The target was a luciferase domain-containing protein from Thermomonosporaceae, possibly just one domain of it.

Target sequence: MRRGRRPRSVSYAELALGRFRDWPLTACRADCPPGRALSLDGRQIVHLHQGNLAEVLLTEQVARRLTEALTASGRVAIPPDTGWVQVHLDTESDLFLLQSLVSLAIKANAPVQGPSRRATTACPHVRPTRA

The binder was a nanobody, numbered sequentially here rather than by an antibody scheme.

Starting sequence: QVQLVESGGGLVQPGGRLRLSCAASGFTSDAAFTQWYRQSPGTERELVAAIIFILGLTDYGDSVKGRFTISRDNAKTTVYLEMNSLKPEDTATYYCSAFVDGKQYWGRGTQVTVSS

Folding the sequences together gives this model.
């Protein structure tokens, strides 16, 4: 009986946290609950929410520059003017995509300038309006 | 011992062409993306080109768009920068950079000089 096997009881979001274990990021509680986050130097750049939703802070500049290519993939949603991109984690390939997006985010959010003290970000998926 | 090694630089006349190579060795994980940067003395490093492997996406700095092409070999160990229609303004040290497991690695650079 396969019912004792519960792949979805351990979400892909939790599997993603394992993939980032050795990355220069700190796991913490998401500023926009519910969920978990990965922080770069005190700034949350990844949010992992219920329903296997991952959000990655690419910044407005990078998201705008890459919008055409990211949306053409059909795998990434880009809420306008937030700097966050969204990916659903349903397959192993989605985890590899997330790793690539997080790498871009680490690069884009490197402490060169900007308000790193602002831990709260306007995460596009915070409180489900689908209540 | 992880390393990135650039090669293919040199002296070329305006309008000429060069192909730079960036060879990766010693890494246990694949890079998420690779970038080419360039820097002239007294200036900041400038992004020249990027390739994001899982998206099949390439991107270029405005000053080189249409003249330079970034690509990767099938073995996934070498990234190239094909430079056509070279101008004196392209004179710089060219560096490759790769992101592996969320960390950025750099090569030592290769010199490109475009001079008549």
């Amino acid at each position: 009986m396969r019912r004792g096997r519960r792949p979805r009881s351990v979400s892909y979001a939790e599997l993603a946290l394992g993939r980032f274990r050795d990355w220069p990021l700190t796991a913490c509680r998401a500023d926009c609950p519910p969920g978990r986050a990965l922080s770069l130097d005190g700034r949350q750049i990844v949010h992992l929410h219920q329903g296997n939703l991952a959000e990655v802070l690419l910044t407005e500049q990078v998201a705008r520059r890459l919008t055409e290519a990211l949306t053409a993939s059909g795998r990434v949603a880009i809420p306008p003017d937030t700097g966050w991109v969204q990916v659903h984690l349903d397959t192993e390939s989605d985890l590899f995509l997330l790793q690539s997006l997080v790498s871009l985010a680490i690069k884009a959010n490197a402490p060169v300038q900007g308000p790193s003290r602002r831990a709260t970000t306007a995460c596009p998926h915070v409180r489900p309006t689908r209540a | 011992q992880v390393q990135l090694v650039e090669s293919g630089g040199g002296l070329v006349q305006p309008g000429g062409r060069l192909r730079l190579s960036c060879a990766a060795s010693g890494f246990t994980s694949d890079a998420a993306f690779t970038q080419w940067y360039r820097q002239s003395p007294g200036t900041e490093r400038e992004l020249v080109a990027a390739i994001i492997f899982i998206l099949g996406l390439t991107d270029y700095g405005d000053s080189v768009k249409g003249r330079f092409t970034i690509s990767r070999d099938n073995a996934k160990t070498t990234v190239y920068l094909e430079m056509n229609s070279l101008k004196p303004e392209d004179t710089a040290t060219y560096y490759c950079s790769a992101f592996v497991d969320g960390k950025q690695y750099w090569g030592r650079g290769t010199q490109v000089t475009v001079s008549s």

The site on the target was mostly helical. One stretch ran from Arg65 to Ser73, another from Phe96 to Lys107, and a nearby loop carried Asp22, Trp23 and Pro24. All structures and binding effects described here were predicted, and none was measured. Each candidate was built from the reference, the best design so far, and compared with it.

We begin with F99G. The binder's Phe99, in CDR3, lay against the target's Ser103 and Lys107. The candidate scored far below the reference, and no binding pose could be predicted with confidence. Glycine probably left bare a surface that the ring had covered.

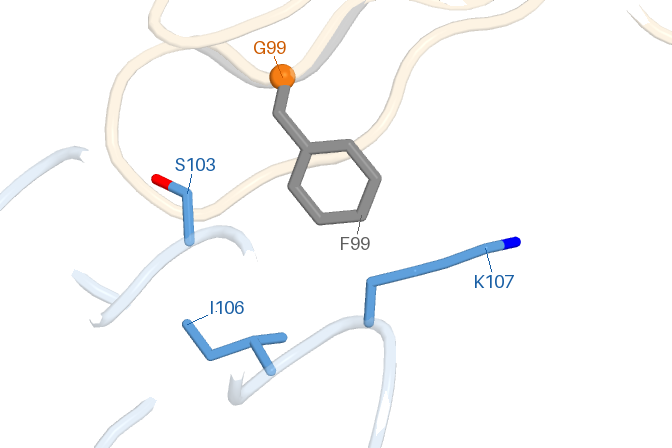
F99G, laid onto the earlier pose, near the target's Ser103, Ile106 and Lys107; close-ups show old side chains in gray, new ones in orange and target residues in blue. The close-ups each come from a single predicted structure, whose polar contacts are dashed; some don't hold up in repeat predictions, and the text doesn't count them.

In A32G+I52V+F99N, the same ring was replaced along with CDR1's Ala32, which touched the target's Ser100, and CDR2's Ile52, which touched Leu104. This scored far lower too, with no dependable pose. All three side chains shrank, so lost packing was plausible, though no single substitution could be blamed.

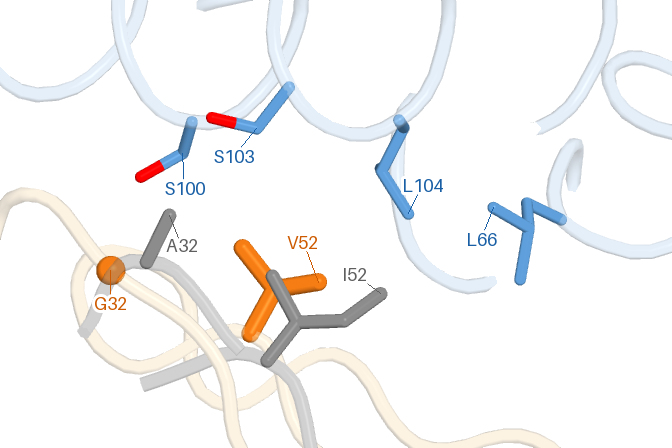
I52V and A32G beside the target's Leu66, Ser100, Ser103 and Leu104.

Next came D30E+F53V+D101K. The binder's Asp30 and Phe53 had no lasting contacts, while Asp101 in CDR3 rested on the target's Trp23. The candidate scored above the reference and replaced it. Lys101 kept Trp23 and formed a salt bridge with the target's Asp22, Glu30 reached Phe96, and Val53 stayed clear. Putting a positive charge in place of a negative one near Asp22 likely helped, but the three substitutions shared the credit.

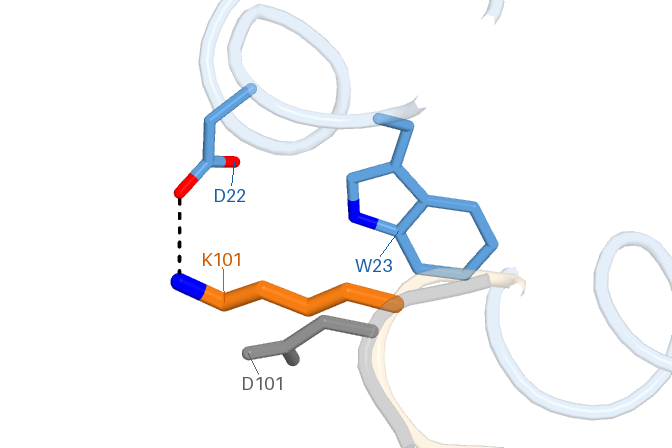
D101K with the target's Asp22 and Trp23.

K101F exchanged that lysine, with its contacts to Asp22 and Trp23, for an aromatic ring. It scored below the reference. Phe101 still met Trp23, but the salt bridge was gone, suggesting that the charge pairing was worth more than extra hydrophobic surface.

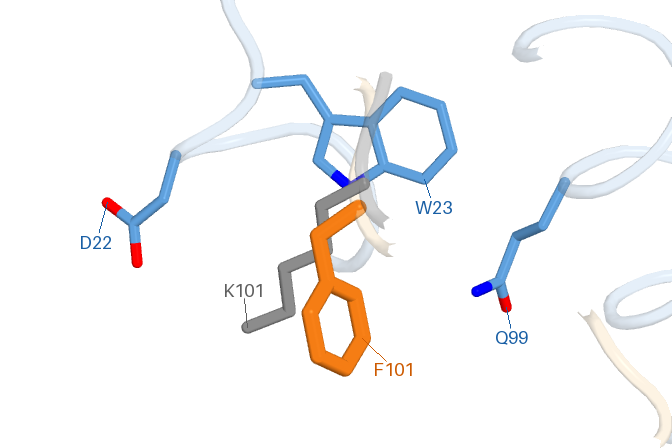
K101F near the target's Asp22, Trp23 and Gln99.

L55K altered a CDR2 leucine nestled against the target's Ser73 and Leu97. The result scored far below the reference and could not be placed reliably. Burying a charge against a leucine is costly, and the target's nearby Arg75 may have added repulsion.

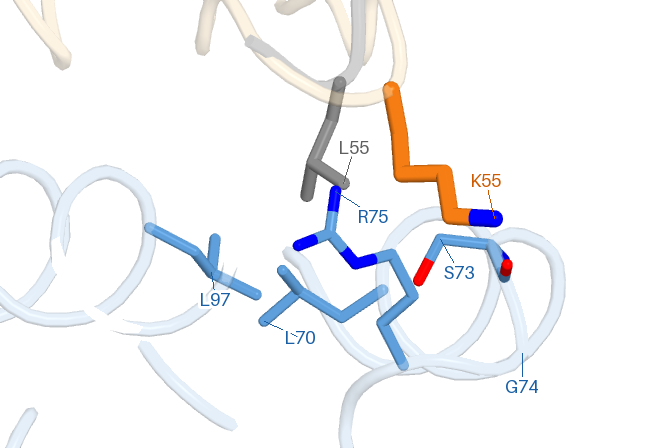
L55K, laid onto the earlier pose, among the target's Leu70, Ser73, Arg75 and Leu97.

With A32D+F99Y, we return to the binder's Ala32, now only grazing Ser100, and Phe99, still on Ser103 and Lys107. The pair scored above the reference and was carried forward. Tyr99 preserved the ring's contacts. Asp32 touched the target's Trp23, hydrogen-bonded to Gln99 and Ser103, and made a backbone hydrogen bond with Ser100. A carboxylate suits such amide and hydroxyl partners, which may explain the gain, although neither substitution was tried alone.

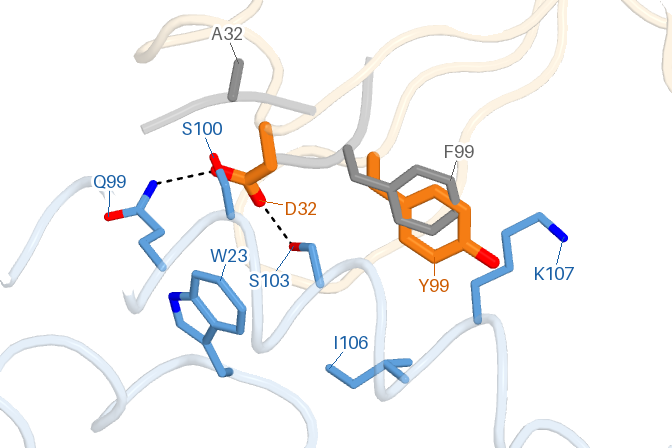
A32D and F99Y with the target's Trp23, Gln99, Ser100, Ser103 and Lys107.

I54A trimmed a CDR2 isoleucine that sat on the target's Phe96 and Leu97. This candidate scored higher and became the reference. Ala54 only brushed Arg75, Phe96, Leu97 and Ser100, so the contacts offered no clear explanation. Perhaps the branched side chain had crowded the helix.

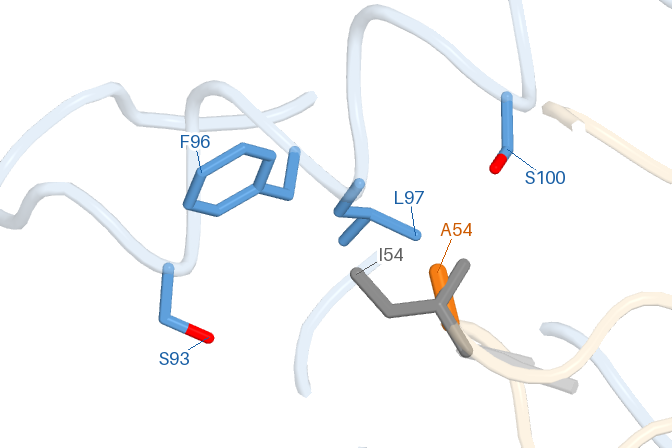
I54A facing the target's Phe96, Leu97 and Ser100.

F33Y+I52L changed two residues that shared the target's Leu104; Phe33, in CDR1, also touched Ser103 and Lys107. The combination scored below the reference. Tyr33 lost Ser103, Leu52 shifted from Leu104 to Ser100, and the binder's Asp32 lost its backbone hydrogen bond. The fit along the helix seemed to have been disturbed.

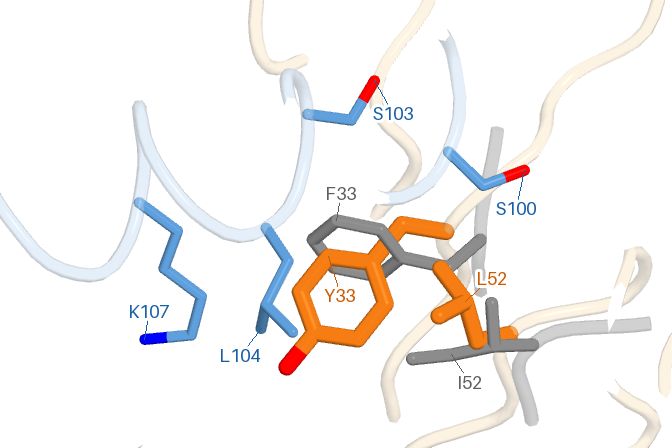
F33Y and I52L against the target's Ser100, Ser103, Leu104 and Lys107.

Y99R+G102M acted on CDR3, where Tyr99 covered Ser103 and Lys107, and Gly102 made a backbone hydrogen bond with Ser103. It scored far below the reference, leaving the pose uncertain. Arginine may have repelled the target's Lys107, or methionine may have crowded a spot suited to glycine.

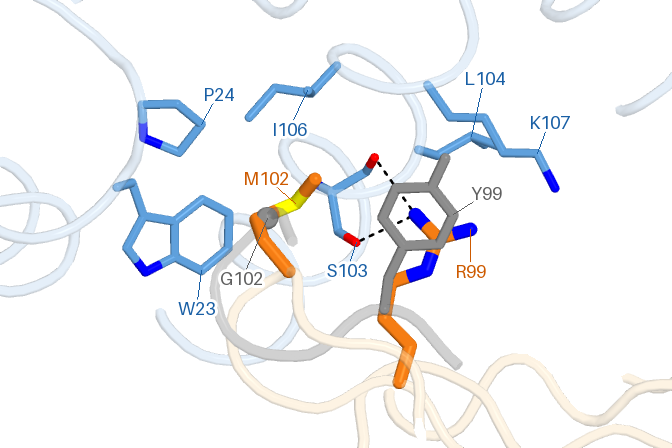
G102M and Y99R near the target's Trp23, Pro24, Ser103 and Lys107.

D32G+F33G removed two CDR1 side chains: the aspartate bonded to Gln99 and Ser103, and the ring spanning Ser103, Leu104 and Lys107. The candidate scored far lower than the reference. Gly32 scarcely reached Ser103, and Gly33 held no consistent contact. New contacts from the binder's Ala31 apparently could not make up for the lost hydrogen bonds and packing.

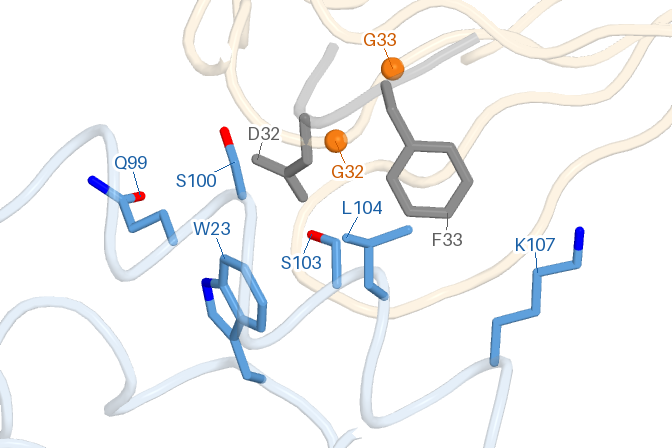
D32G and F33G alongside the target's Gln99, Ser100, Ser103, Leu104 and Lys107.

F33Y by itself added just a hydroxyl to that ring on Ser103, Leu104 and Lys107. It scored far below the reference. Tyr33 again lost Ser103, and so did the backbone of the binder's Gly102. There was probably little room for the hydroxyl, although the milder drop alongside I52L suggested that neighboring residues mattered.

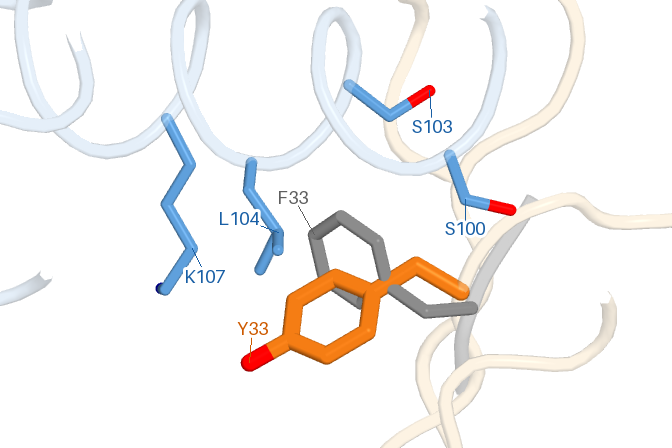
F33Y with the target's Ser100, Ser103, Leu104 and Lys107.

F33G+K101R+K103N replaced the same ring, the lysine on Asp22 and Trp23, and the binder's Lys103, which touched the target's Pro24. Scoring far below the reference, it yielded no trustworthy pose. Arginine kept the positive charge, so the missing ring was a likely cause, but the substitutions could not be separated.

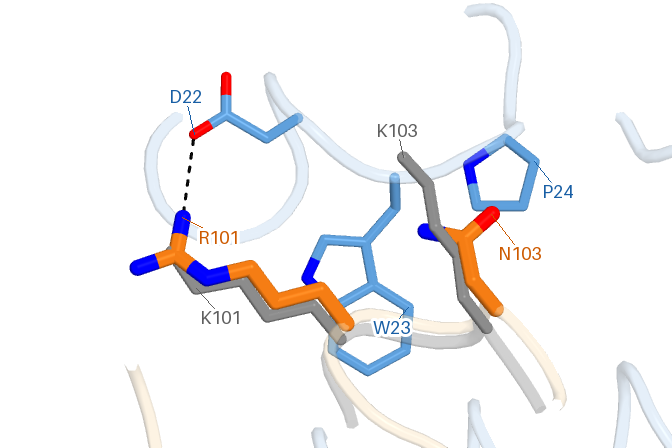
K101R and K103N by the target's Asp22, Trp23 and Pro24.

I52L alone reshaped the side chain resting on the target's Leu104 without changing its size. It scored below the reference. Leu52 again moved to Ser100, and the binder's Asp32 lost Trp23 and its backbone hydrogen bond. In these surroundings, isoleucine's branching appeared to fit better.

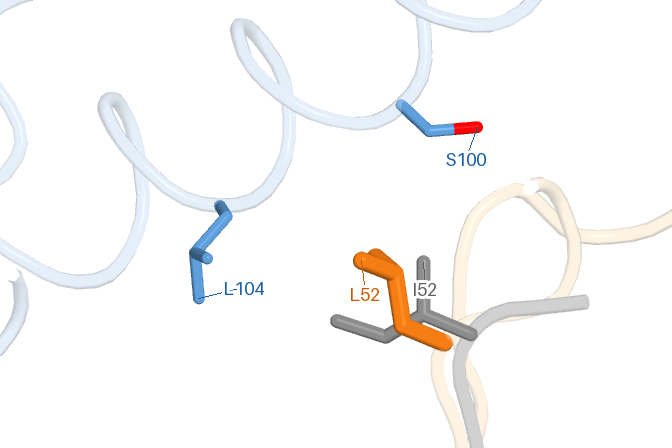
I52L beside the target's Ser100 and Leu104.

T34L+I52L paired that replacement of the Leu104 contact with a change at CDR1's Thr34, which made no regular contact with the target. This scored above the reference and took its place. Leu34 also stayed off the target, and Leu52 again met Ser100. The binder's Glu30 and Asp32 gained packing on Phe96, while Tyr37 lost its hydrogen bond to Lys107. Since I52L alone had scored lower, T34L made the difference in this pairing, possibly by repacking the nanobody beneath its loops.

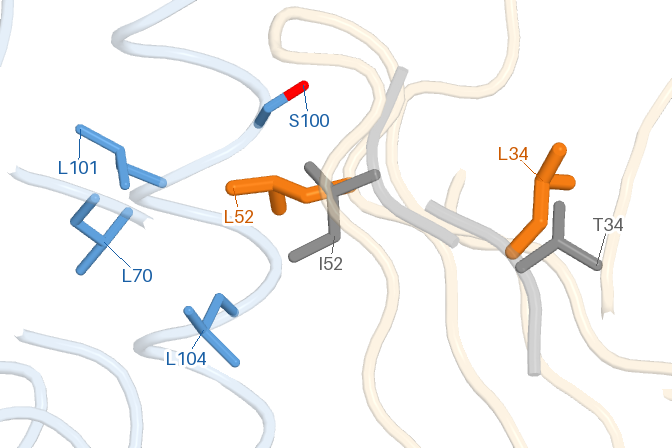
I52L and T34L with the target's Leu70, Ser100, Leu101 and Leu104.

D59N neutralized a CDR2 aspartate that formed a salt bridge with the target's Arg65 and touched Leu66. The candidate scored far below the reference, and its placement was unresolved. Asparagine is nearly the same shape, which pointed to the charge as what mattered.

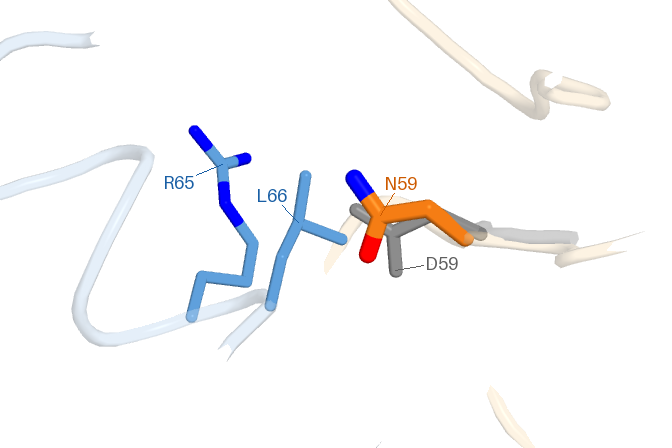
D59N near the target's Arg65 and Leu66.

E30L+V53P replaced two binder residues that by now both leaned on the target's Phe96. It scored far lower than the reference. Neither new residue maintained a contact, and the binder's Asp32 and Ala54 also let go of Phe96. Proline may have distorted CDR2, though the leucine could have contributed.

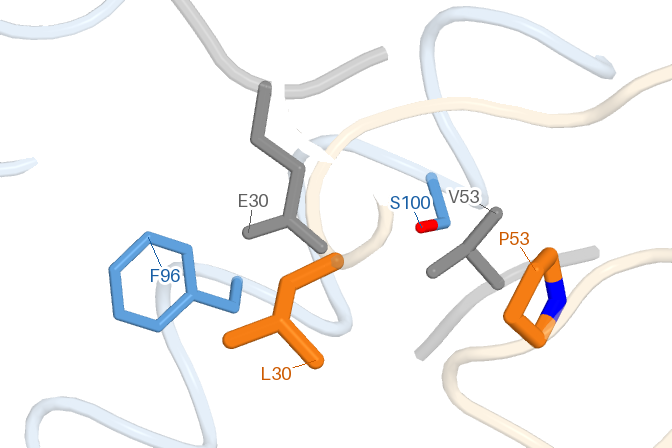
V53P and E30L near the target's Phe96 and Ser100.

The best design overall was therefore the one reached with T34L+I52L, carrying D30E+A32D+T34L+I52L+F53V+I54A+F99Y+D101K. It scored far above the start, and its interface was predicted with confidence.

Final sequence: QVQLVESGGGLVQPGGRLRLSCAASGFTSEADFLQWYRQSPGTERELVAAILVALGLTDYGDSVKGRFTISRDNAKTTVYLEMNSLKPEDTATYYCSAYVKGKQYWGRGTQVTVSS

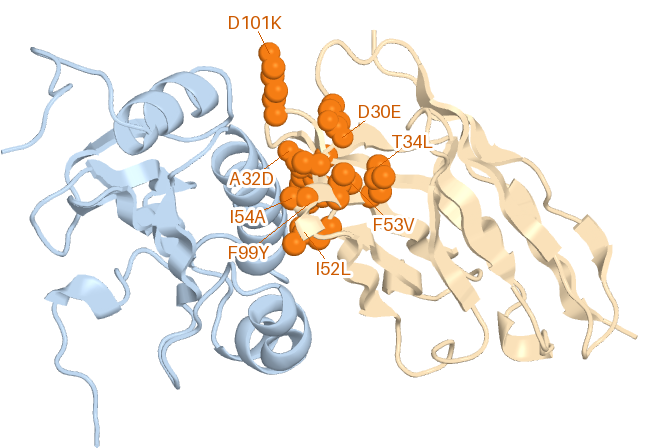
The whole final complex, with the target in pale blue, the binder in pale orange and side chains differing from the start as orange spheres.

So what did this target want? The predictions favored two aromatic rings over its Ser103 and Lys107: phenylalanine at binder position 33, and tyrosine or phenylalanine at 99. Beside them, they favored Asp32 for hydrogen bonding to the helix. Around the target's Phe96 and Leu97, they favored a small residue at binder position 54 and a hydrophobic one at 55, with Glu30 and Val53 completing the cover. Opposite charges flanked this center, with the binder's Asp59 facing Arg65 and its Lys101 facing Asp22.

The predictions argued against removing either ring, adding a hydroxyl at 33, putting lysine at 55, or neutralizing either flanking charge. They favored Leu52 only in the company of Leu34, a reminder that a residue away from the target could decide whether a contact residue fit.